A protein surface that mixes greasy side chains with positive charges and exposed backbone sets a binder a double problem: it must cover the nonpolar parts while compensating any polar group it takes away from water. A PDZ domain-containing protein from Prevotella sp. DNF00663 offers such a surface, approached here by a nanobody. All structures and binding effects described below come from computational prediction, not from experiment.

Target sequence: MGVAFVPLQGRACVGLIFEKSAAYQAGLHEGDIILKIDGRTIPTFQDFLNYKLAENQRHTFTVFGKNGKTREVMVPAIQ

Starting nanobody: QVQLQESGGGLVQAGGSLRLSCAASGNIFSYHAMGWYRQAPGKEREFVAAILGGRLTKYADSVKGRFTISRDNAKNTVYLQMNSLKPEDTAVYYCASIEIGYWGQGTQVTVSS

Folding the sequences together gives this model.
């Protein structure tokens, strides 16, 4: 997926992200806070670690951006 | 099923303080992301503060060091403590459930010089 997710005070945060990655092209930005994945609330970093992300599946992230706005980011499946 | 009701707004002199409250009905727990936004006449609604679960809080640069967001889970209530108020803080303040997109009706804060 070309993105590192890191803990930030108990929540999952987008860390290092490569510009060539599907996640970057889909619109994830460094510093985004993960609120939901595929409609499921992800309130803690442990919940994020327990979530099964698969590169062969589409994943929709709901994120809280640096500007205080939420948005949905659809990361397509990688063949 | 979630309803948000703001209170605590009013008229205050510059340099003063107010505490806004946002009472939530329904099942709002410590894990739900909650925030405060504001809209001044003729301007777009802007972000003020958020509590994103656990200890994670975020603030707009214009309010850092003056405003504090907090949560009381026993009362199902989110607060915004506003200190050192300035005339430019005058706005309608809205509470929001960020994850589900519900908004309160707003409470007016007016800061006179």
């Amino acid at each position: 997926m070309g993105v590192a997710f890191v803990p930030l005070q108990g929540r999952a945060c987008v860390g290092l992200i490569f510009e060539k990655s599907a996640a970057y092209q889909a619109g994830l930005h460094e510093g985004d806070i993960i609120l939901k994945i595929d409609g499921r609330t992800i309130p803690t970093f442990q919940d994020f670690l327990n979530y099964k992300l698969a590169e062969n599946q589409r994943h929709t992230f709901t994120v809280f951006g640096k500007n205080g706005k939420t948005r949905e980011v659809m990361v397509p499946a990688i063949q | 099923q979630v309803q948000l009701q703001e209170s605590g707004g009013g008229l205050v002199q510059a340099g003063g303080s107010l505490r806004l409250s946002c009472a939530a009905s329904g099942n709002i727990f410590s894990y739900h992301a909650m925030g405060w936004y504001r809209q001044a006449p003729g301007k777009e609604r802007e972000f003020v503060a958020a509590i994103l679960g656990g200890r994670l809080t975020k603030y707009a640069d214009s309010v850092k060091g003056r405003f504090t967001i907090s949560r009381d889970n026993a009362k199902n209530t989110v607060y915004l403590q506003m200190n050192s108020l300035k005339p430019e803080d005058t706005a309608v303040y809205y509470c929001a459930s960020i994850e589900i997109g519900y908004w309160g009706q707003g409470t007016q804060v007016t800061v006179s010089s």

Residues are numbered sequentially along each chain, not by an antibody scheme. Each step applies a few swaps to the template, the best design so far.

## Step 1: Positions 31, 53 and 56

The swaps are p.Tyr31Leu in the binder's CDR1 loop and p.Gly53Leu and p.Leu56Tyr in CDR2. Tyr31 rests on target Pro43, Gly53 grazes target Gln9, and Leu56 lies against target Leu8, Gln9, Arg11 and Ile33. The short version for this trio: predicted binding is far worse. The variant cannot be placed reliably, perhaps because two larger side chains crowd CDR2.

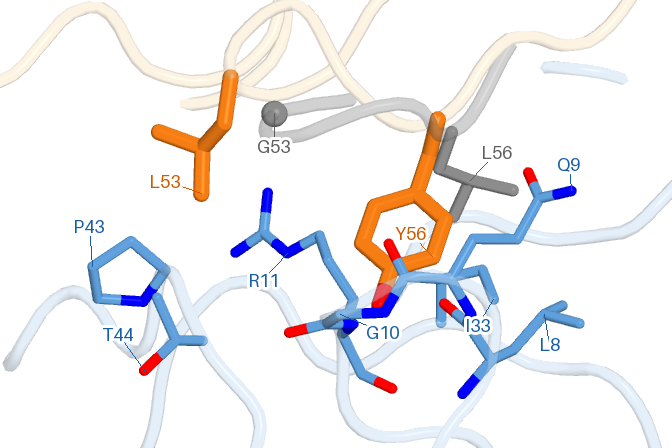
The p.Leu56Tyr and p.Gly53Leu swaps are overlaid on the earlier pose, with old side chains gray, new ones orange, and target residues including Leu8, Gln9, Arg11 and Ile33 blue. These views use one predicted model apiece and draw its polar contacts as dashes; the text goes by what most predictions agree on, which may be fewer bonds.

## Step 2: Positions 56 and 99

Here p.Leu56Phe alters the same leucine, alongside p.Glu99Arg in CDR3. Binder Glu99 forms a salt bridge with target Arg11, touches target Leu35, and hydrogen-bonds through its backbone to target Lys36. Applied to the template, the pair is predicted to strongly disfavor binding. No dependable pose emerges, but an arginine near target Arg11 and Lys36 plausibly turns attraction into repulsion.

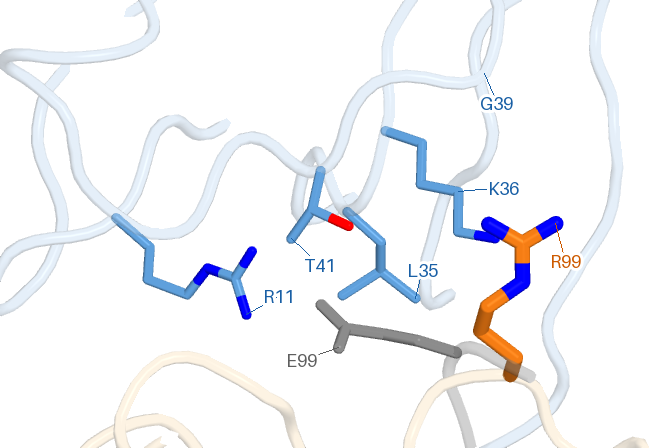
The p.Glu99Arg swap is overlaid on the earlier pose near target Arg11, Leu35 and Lys36.

## Step 3: Positions 57 and 98

This step combines p.Thr57Ser and p.Ile98Tyr. Binder Thr57 only brushes target Gln9, while Ile98 leans on target Phe64. The variant's modelled binding falls far below the template's. Its placement is uncertain; a tyrosine ring may be too large for the space beside target Phe64, though neither swap is tested alone.

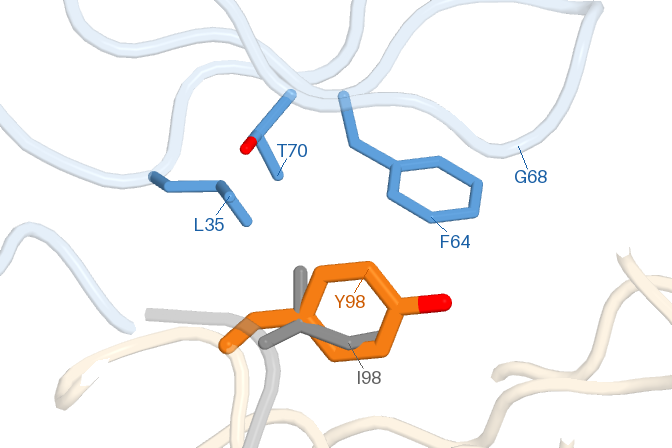
The p.Ile98Tyr swap is superposed on the earlier pose by target Leu35, Phe64 and Thr70.

## Step 4: Positions 50 and 53

Two small binder residues grow through p.Ala50Met and p.Gly53Ala. Ala50 sits against target Phe64, and Gly53 just reaches target Gln9. In short, much weaker binding is expected. The complex is poorly defined, and one reading is that a gap suited to a methyl group cannot hold methionine.

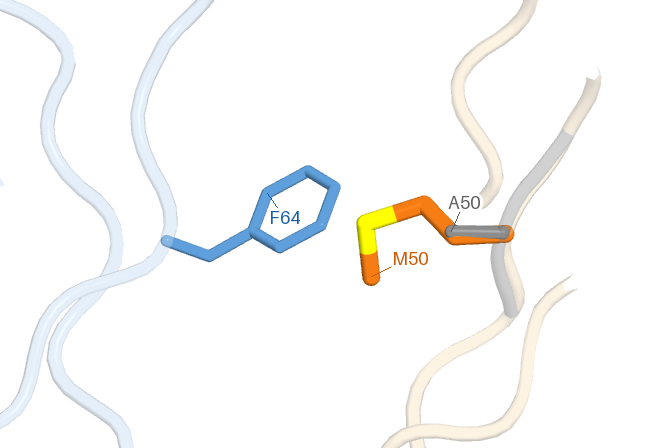
The p.Ala50Met swap is laid onto the earlier pose beside target Phe64.

## Step 5: Positions 31, 52 and 99

The swaps are p.Tyr31Pro, p.Leu52Phe and p.Glu99Leu. Binder Leu52 touches target Ile33 and Phe64, and its backbone hydrogen-bonds to target Arg11; binder Tyr31 and Glu99 meet target Pro43 and Arg11, respectively. Applied to the template, the set heavily disfavors computed binding. With all three loops altered and no trustworthy pose, the cause stays open.

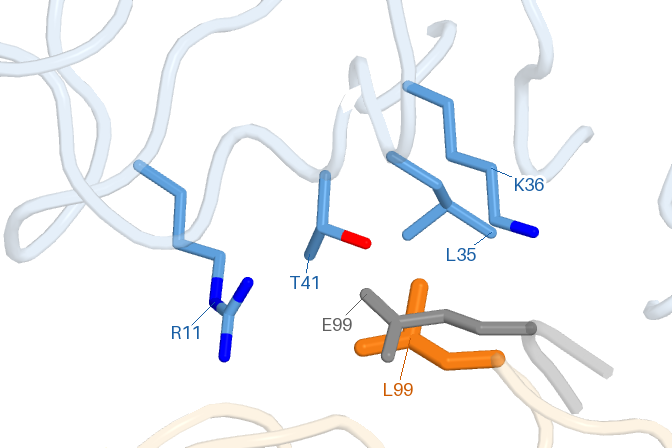
The p.Glu99Leu swap appears with target Arg11, Leu35, Lys36 and Thr41.

## Step 6: Positions 52 and 57

Both p.Leu52Val and p.Thr57Ser remove a carbon, the first from a side chain on target Ile33 and Phe64, the second from one skimming target Gln9. The variant is predicted to underperform the template by a wide margin. It has no settled pose, but valine, shorter and branched nearer the backbone, may fail to reproduce leucine's fit. The starting design remains the template.

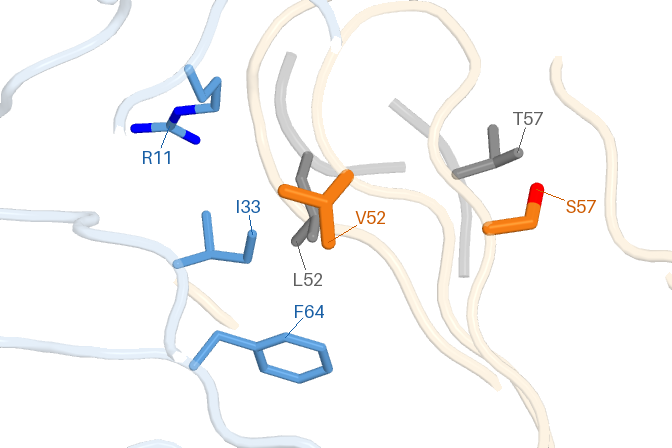
The p.Leu52Val and p.Thr57Ser swaps are shown with target Arg11, Ile33 and Phe64.

## Step 7: Positions 31 and 58

Now p.Tyr31Leu accompanies p.Lys58Arg. Binder Tyr31 contacts target Pro43, and Lys58 lies along target Phe64. The short version for this pair: better predicted binding, and both swaps enter the template.

Binder Arg58 hydrogen-bonds to the backbone of target Gly31, Phe64 and Gly65 while resting against Ile33, Phe64 and Lys66. Binder Leu31 makes no lasting contact, and its neighbor His32 takes over at target Pro43. Arginine is the likelier contributor, since its flat guanidinium group can donate hydrogen bonds across a wider span than lysine's amine.

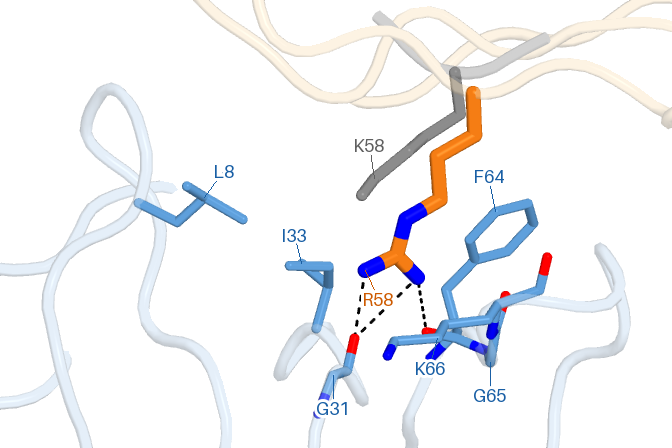
The p.Lys58Arg swap is shown among target Gly31, Ile33, Phe64, Gly65 and Lys66.

## Step 8: Positions 32 and 58

The swaps p.His32Leu and p.Arg58Ala replace the histidine on target Pro43 and the arginine bonded to the target backbone. Applied to the template, they are expected to disfavor binding.

Binder Leu32 still covers target Pro43, but Ala58 scarcely reaches target Phe64. Losing the arginine's network probably outweighs a new contact between binder framework residue Phe47 and target Asn67.

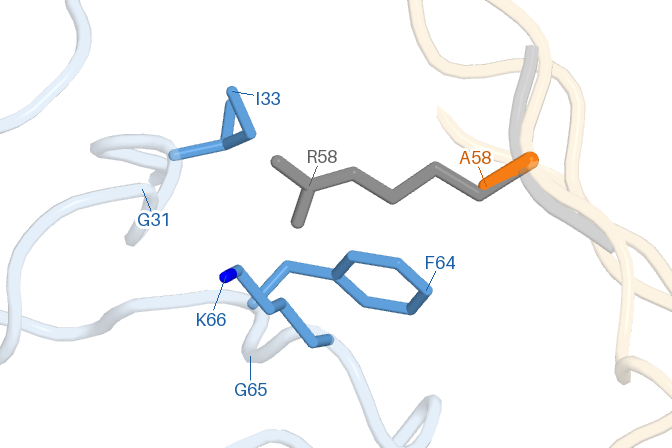
The p.Arg58Ala swap appears with target Gly31, Ile33, Phe64, Gly65 and Lys66.

## Step 9: Positions 98 and 99

CDR3 receives p.Ile98Leu and p.Glu99Asp. Binder Ile98 touches target Phe64, while Glu99 pairs with target Arg11 and bonds through its backbone to target Lys36. The variant's predicted binding roughly parallels that of the template, which is retained.

Binder Leu98 keeps target Phe64 and adds Thr70. The binder's shorter Asp99 keeps the backbone bond but loses the salt bridge, and its Arg58 sheds some contacts. Gains and losses may cancel.

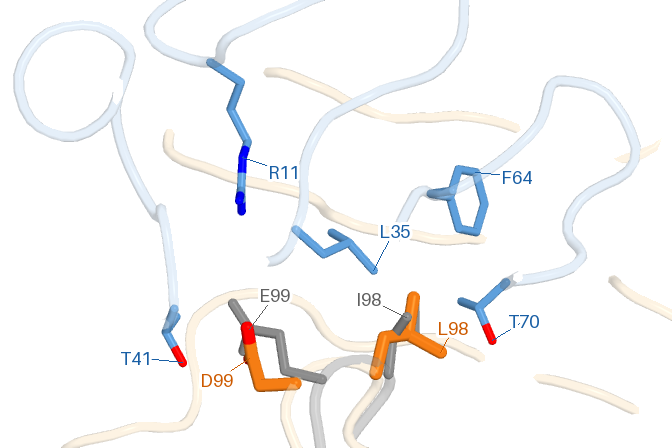
The p.Glu99Asp and p.Ile98Leu swaps are drawn with target Arg11, Leu35, Phe64 and Thr70.

## Step 10: Positions 53 and 100

The swaps are p.Gly53Ser and p.Ile100Asp. Binder Gly53 lightly touches target Gln9 and Arg11, and Ile100 has no consistent partner. In brief, binding is predicted to improve, and both swaps are carried forward.

Binder Ser53 hydrogen-bonds to the backbone of target Gln9 and nestles against Arg11. Binder Asp100 just reaches target Lys36, which loses its bond to the backbone of binder Glu99. The serine's new bond may help, as may a negative charge near lysine; their shares cannot be separated.

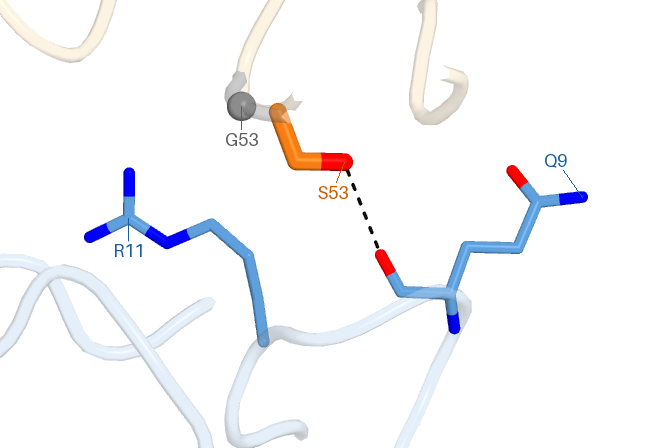
The p.Gly53Ser swap is shown beside target Gln9 and Arg11.

## Step 11: Positions 33, 55 and 98

This step makes p.Ala33Glu, p.Arg55Tyr and p.Ile98Leu. Binder Ala33 and Arg55 graze target Arg11 and Gln9, respectively, and Ile98 meets target Phe64. Applied to the template, the swaps sharply disfavor modelled binding.

Binder Glu33 gains a salt bridge to target Arg11, while Tyr55 and Leu98 keep the old contacts. However, binder Leu52 loses its hold on target Arg11 and Phe64, and binder His32 leaves target Pro43. The new ion pair seemingly comes at the expense of the surrounding fit.

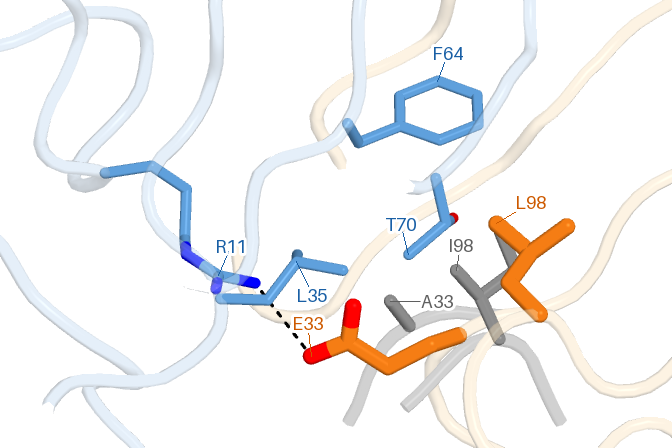
The p.Ile98Leu and p.Ala33Glu swaps appear with target Arg11, Leu35, Phe64 and Thr70.

## Step 12: Positions 55, 56 and 98

Here p.Arg55Gln and p.Leu56Pro join p.Ile98Leu. Binder Arg55 skims target Gln9, Leu56 covers target Leu8, Arg11 and Ile33, and Ile98 abuts target Phe64. The variant's computed binding underperforms the template's.

Binder Pro56 trades leucine's packing for a backbone hydrogen bond to target Gln9. Nearby, binder Leu52 and Ser53 lose their hydrogen bonds, suggesting that proline shifts CDR2, a cost that added contacts at binder Glu99 apparently do not repay.

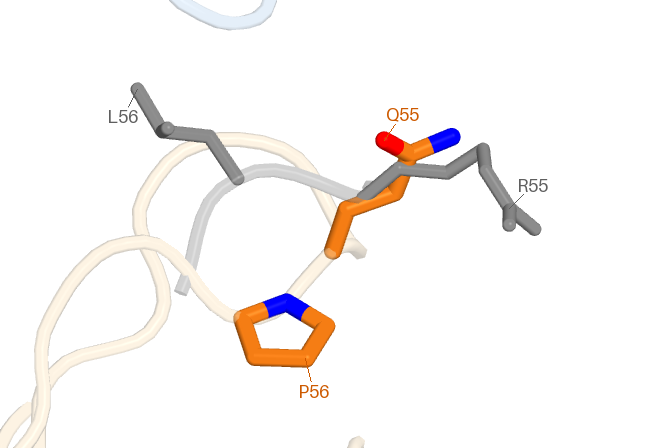
The p.Leu56Pro and p.Arg55Gln swaps are shown with the old binder laid onto the new pose and no target residue close enough to draw.

## Step 13: Positions 33 and 98

The swaps p.Ala33Pro and p.Ile98Leu change an alanine at the edge of target Arg11 and the isoleucine on target Phe64. The short version: weaker binding is expected.

Binder Pro33 finds target Leu35, and Leu98 stays on target Phe64. Yet target Arg11 loses its salt bridge to binder Glu99 and its packing with Ser53, and target Pro43 loses binder His32. Proline may reshape CDR1, and is the likelier cause given that Leu98 is tolerated in step 9.

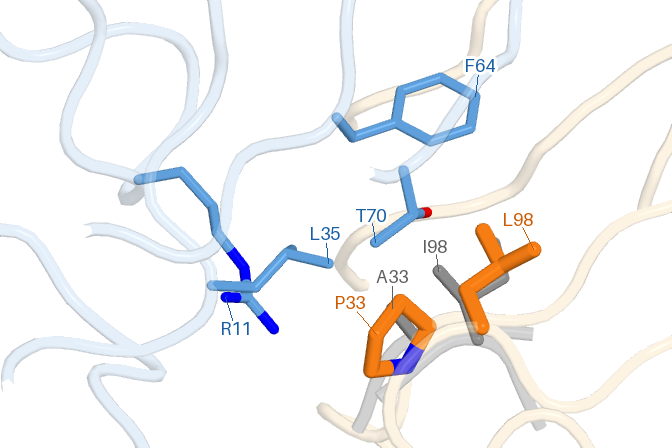
The p.Ile98Leu and p.Ala33Pro swaps are drawn with target Arg11, Leu35, Phe64 and Thr70.

## Step 14: Positions 53 and 58

Both p.Ser53Glu and p.Arg58Ser replace residues bonded to the target backbone, the serine at Gln9 and the arginine at Gly31, Phe64 and Gly65. Applied to the template, they are predicted to disfavor binding greatly.

Binder Glu53 makes only glancing contacts, with no salt bridge to target Arg11, and binder Ser58 has no steady partner. The binder's Leu52 also loses its backbone bond. Removing both polar anchors together probably explains the large drop.

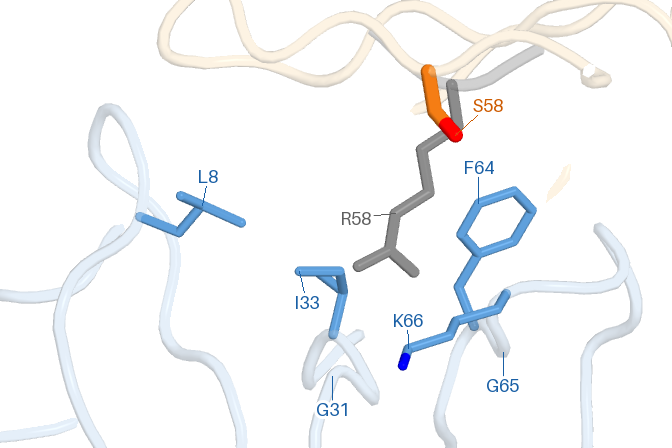
The p.Arg58Ser swap is shown with target Gly31, Ile33, Phe64, Gly65 and Lys66.

## Step 15: Positions 53 and 98

Next come p.Ser53Pro and p.Ile98Leu. Binder Ser53 engages target Gln9 and Arg11, and Ile98 touches target Phe64. In the prediction, this variant trails the template by far. No reliable pose is available, but proline lacks serine's hydroxyl and restricts the backbone, either of which could unsettle CDR2.

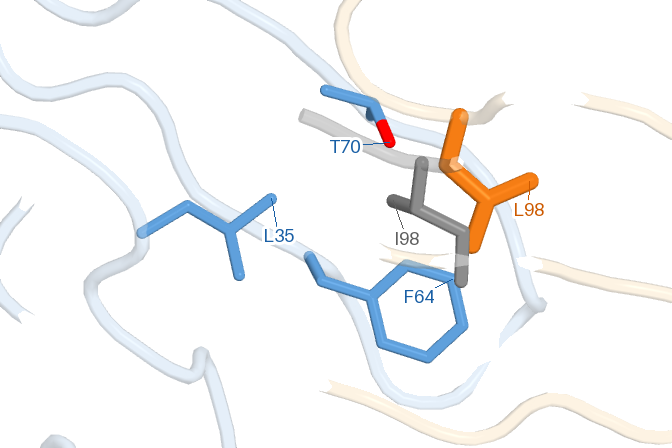
The p.Ile98Leu swap appears beside target Leu35, Phe64 and Thr70.

## Step 16: Positions 55, 58 and 100

The swaps are p.Arg55Tyr, p.Arg58His and p.Asp100His. Binder Arg55 and Asp100 brush target Gln9 and Lys36, respectively, while Arg58 grips the backbone around target Phe64. In short, modelled binding is far worse.

Binder His58 still touches target Phe64 but makes none of arginine's hydrogen bonds, presumably for lack of reach. Binder Tyr55 and His100 remain peripheral, though removing the negative charge near target Lys36 may add to the loss.

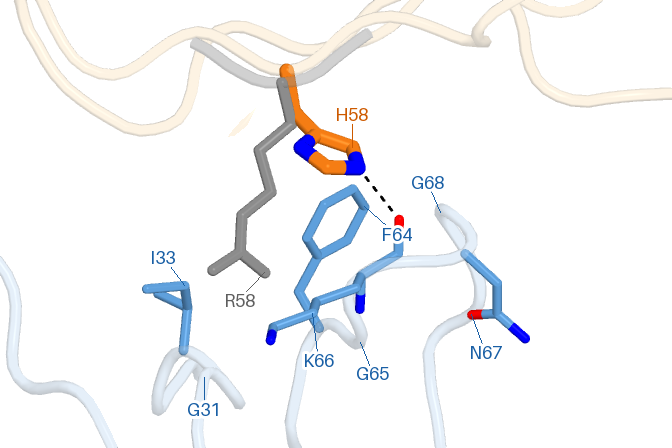
The p.Arg58His swap is drawn with target Gly31, Ile33 and Phe64 through Gly68.

## Step 17: Positions 52, 58 and 99

This step joins p.Leu52Met, p.Arg58Leu and p.Glu99Leu. Binder Leu52 and Glu99 both make polar contacts with target Arg11, and binder Arg58 bonds to the target backbone. Applied to the template, the set disfavors predicted binding.

All three new side chains find packing partners, but the polar links at these positions vanish. Binder Ser53 redirects its hydrogen bonding from target Gln9 to Arg11 and the Pro43 backbone. Nonpolar contact seems an incomplete substitute, particularly for the arginine.

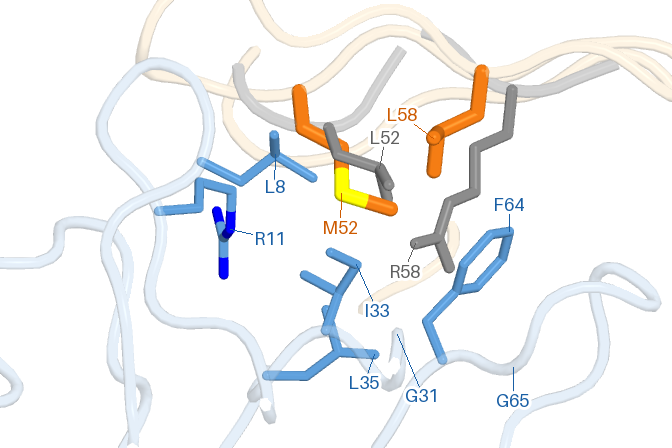
The p.Arg58Leu and p.Leu52Met swaps appear with target Arg11, Ile33, Leu35 and Phe64.

## Step 18: Positions 52 and 98

Aromatic rings arrive through p.Leu52Trp and p.Ile98Tyr, replacing two aliphatic binder residues that rest on target Phe64. The variant is expected to underperform the template severely. Its position is unresolved, but crowding would agree with steps 3 and 5, which also put rings at these positions.

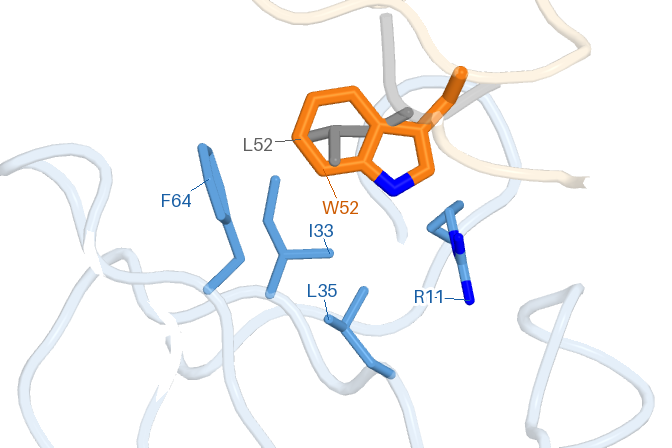
The p.Leu52Trp swap is shown with target Arg11, Ile33, Leu35 and Phe64.

## Step 19: Positions 32, 55 and 99

The swaps are p.His32Asp, p.Arg55Thr and p.Glu99Pro. Binder His32 lies on target Pro43, Arg55 grazes target Gln9, and Glu99 pairs with target Arg11 while touching Leu35. The short version for this trio: better predicted binding, making it the template.

Binder Asp32 now supplies the salt bridge to target Arg11 and touches Thr41, while binder Pro99 fits against target Leu35, Lys36 and Thr62. Binder Thr55 stays marginal, and Leu52 lets go of target Ile33. The swaps plausibly cooperate, with the charge moving to CDR1 and freeing binder position 99 for packing.

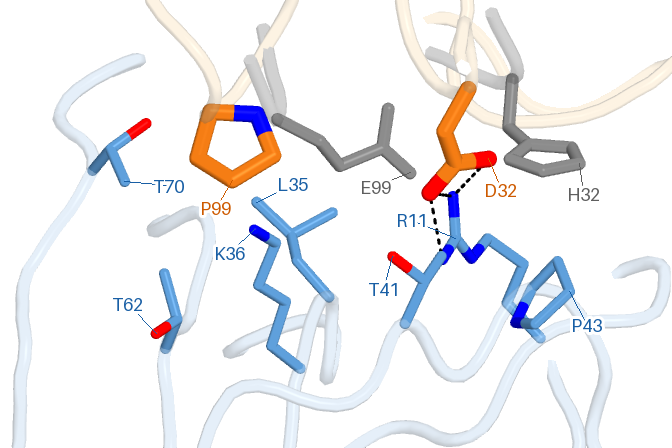
The p.Glu99Pro and p.His32Asp swaps are drawn with target Arg11, Leu35, Lys36, Thr41 and Thr62.

## What the site favors

The design from step 19 is the best overall, with a confidently modelled interface and predicted binding far better than at the start. It carries p.Tyr31Leu, p.His32Asp, p.Gly53Ser, p.Arg55Thr, p.Lys58Arg, p.Glu99Pro and p.Ile100Asp.

Final nanobody: QVQLQESGGGLVQAGGSLRLSCAASGNIFSLDAMGWYRQAPGKEREFVAAILSGTLTRYADSVKGRFTISRDNAKNTVYLQMNSLKPEDTAVYYCASIPDGYWGQGTQVTVSS

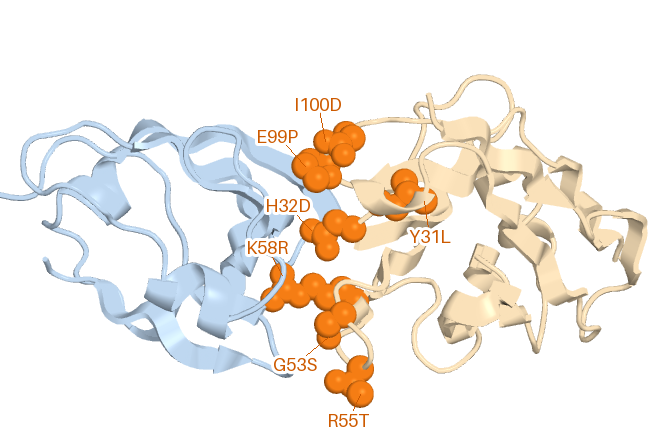
The whole final complex shows the target in pale blue and the binder in pale orange, with side chains that differ from the start as orange spheres.

The predictions favor a close nonpolar fit around target Phe64, supplied by binder Phe47, Ala50, Leu52 and Ile98, with binder Leu56 covering the patch at target Leu8 and Ile33. They also favor side chains that hydrogen-bond to the target backbone: a long arginine at binder position 58 and a small serine at 53. The target's positive charges are best met by well-placed acids. In the final model, binder Asp32 forms a salt bridge with target Arg11 and binder Asp100 with target Lys36, leaving binder Pro99 to provide packing.

The predictions disfavor variants that replace binder Arg58, add bulk at 50, put aromatic rings at 52, 56 or 98, bring a positive charge to 99, or introduce proline at 33, 53 or 56. Because the swaps come in groups, each of these preferences is an inference. Together they suggest that a new contact is most useful when it leaves CDR2's hydrogen bonds intact.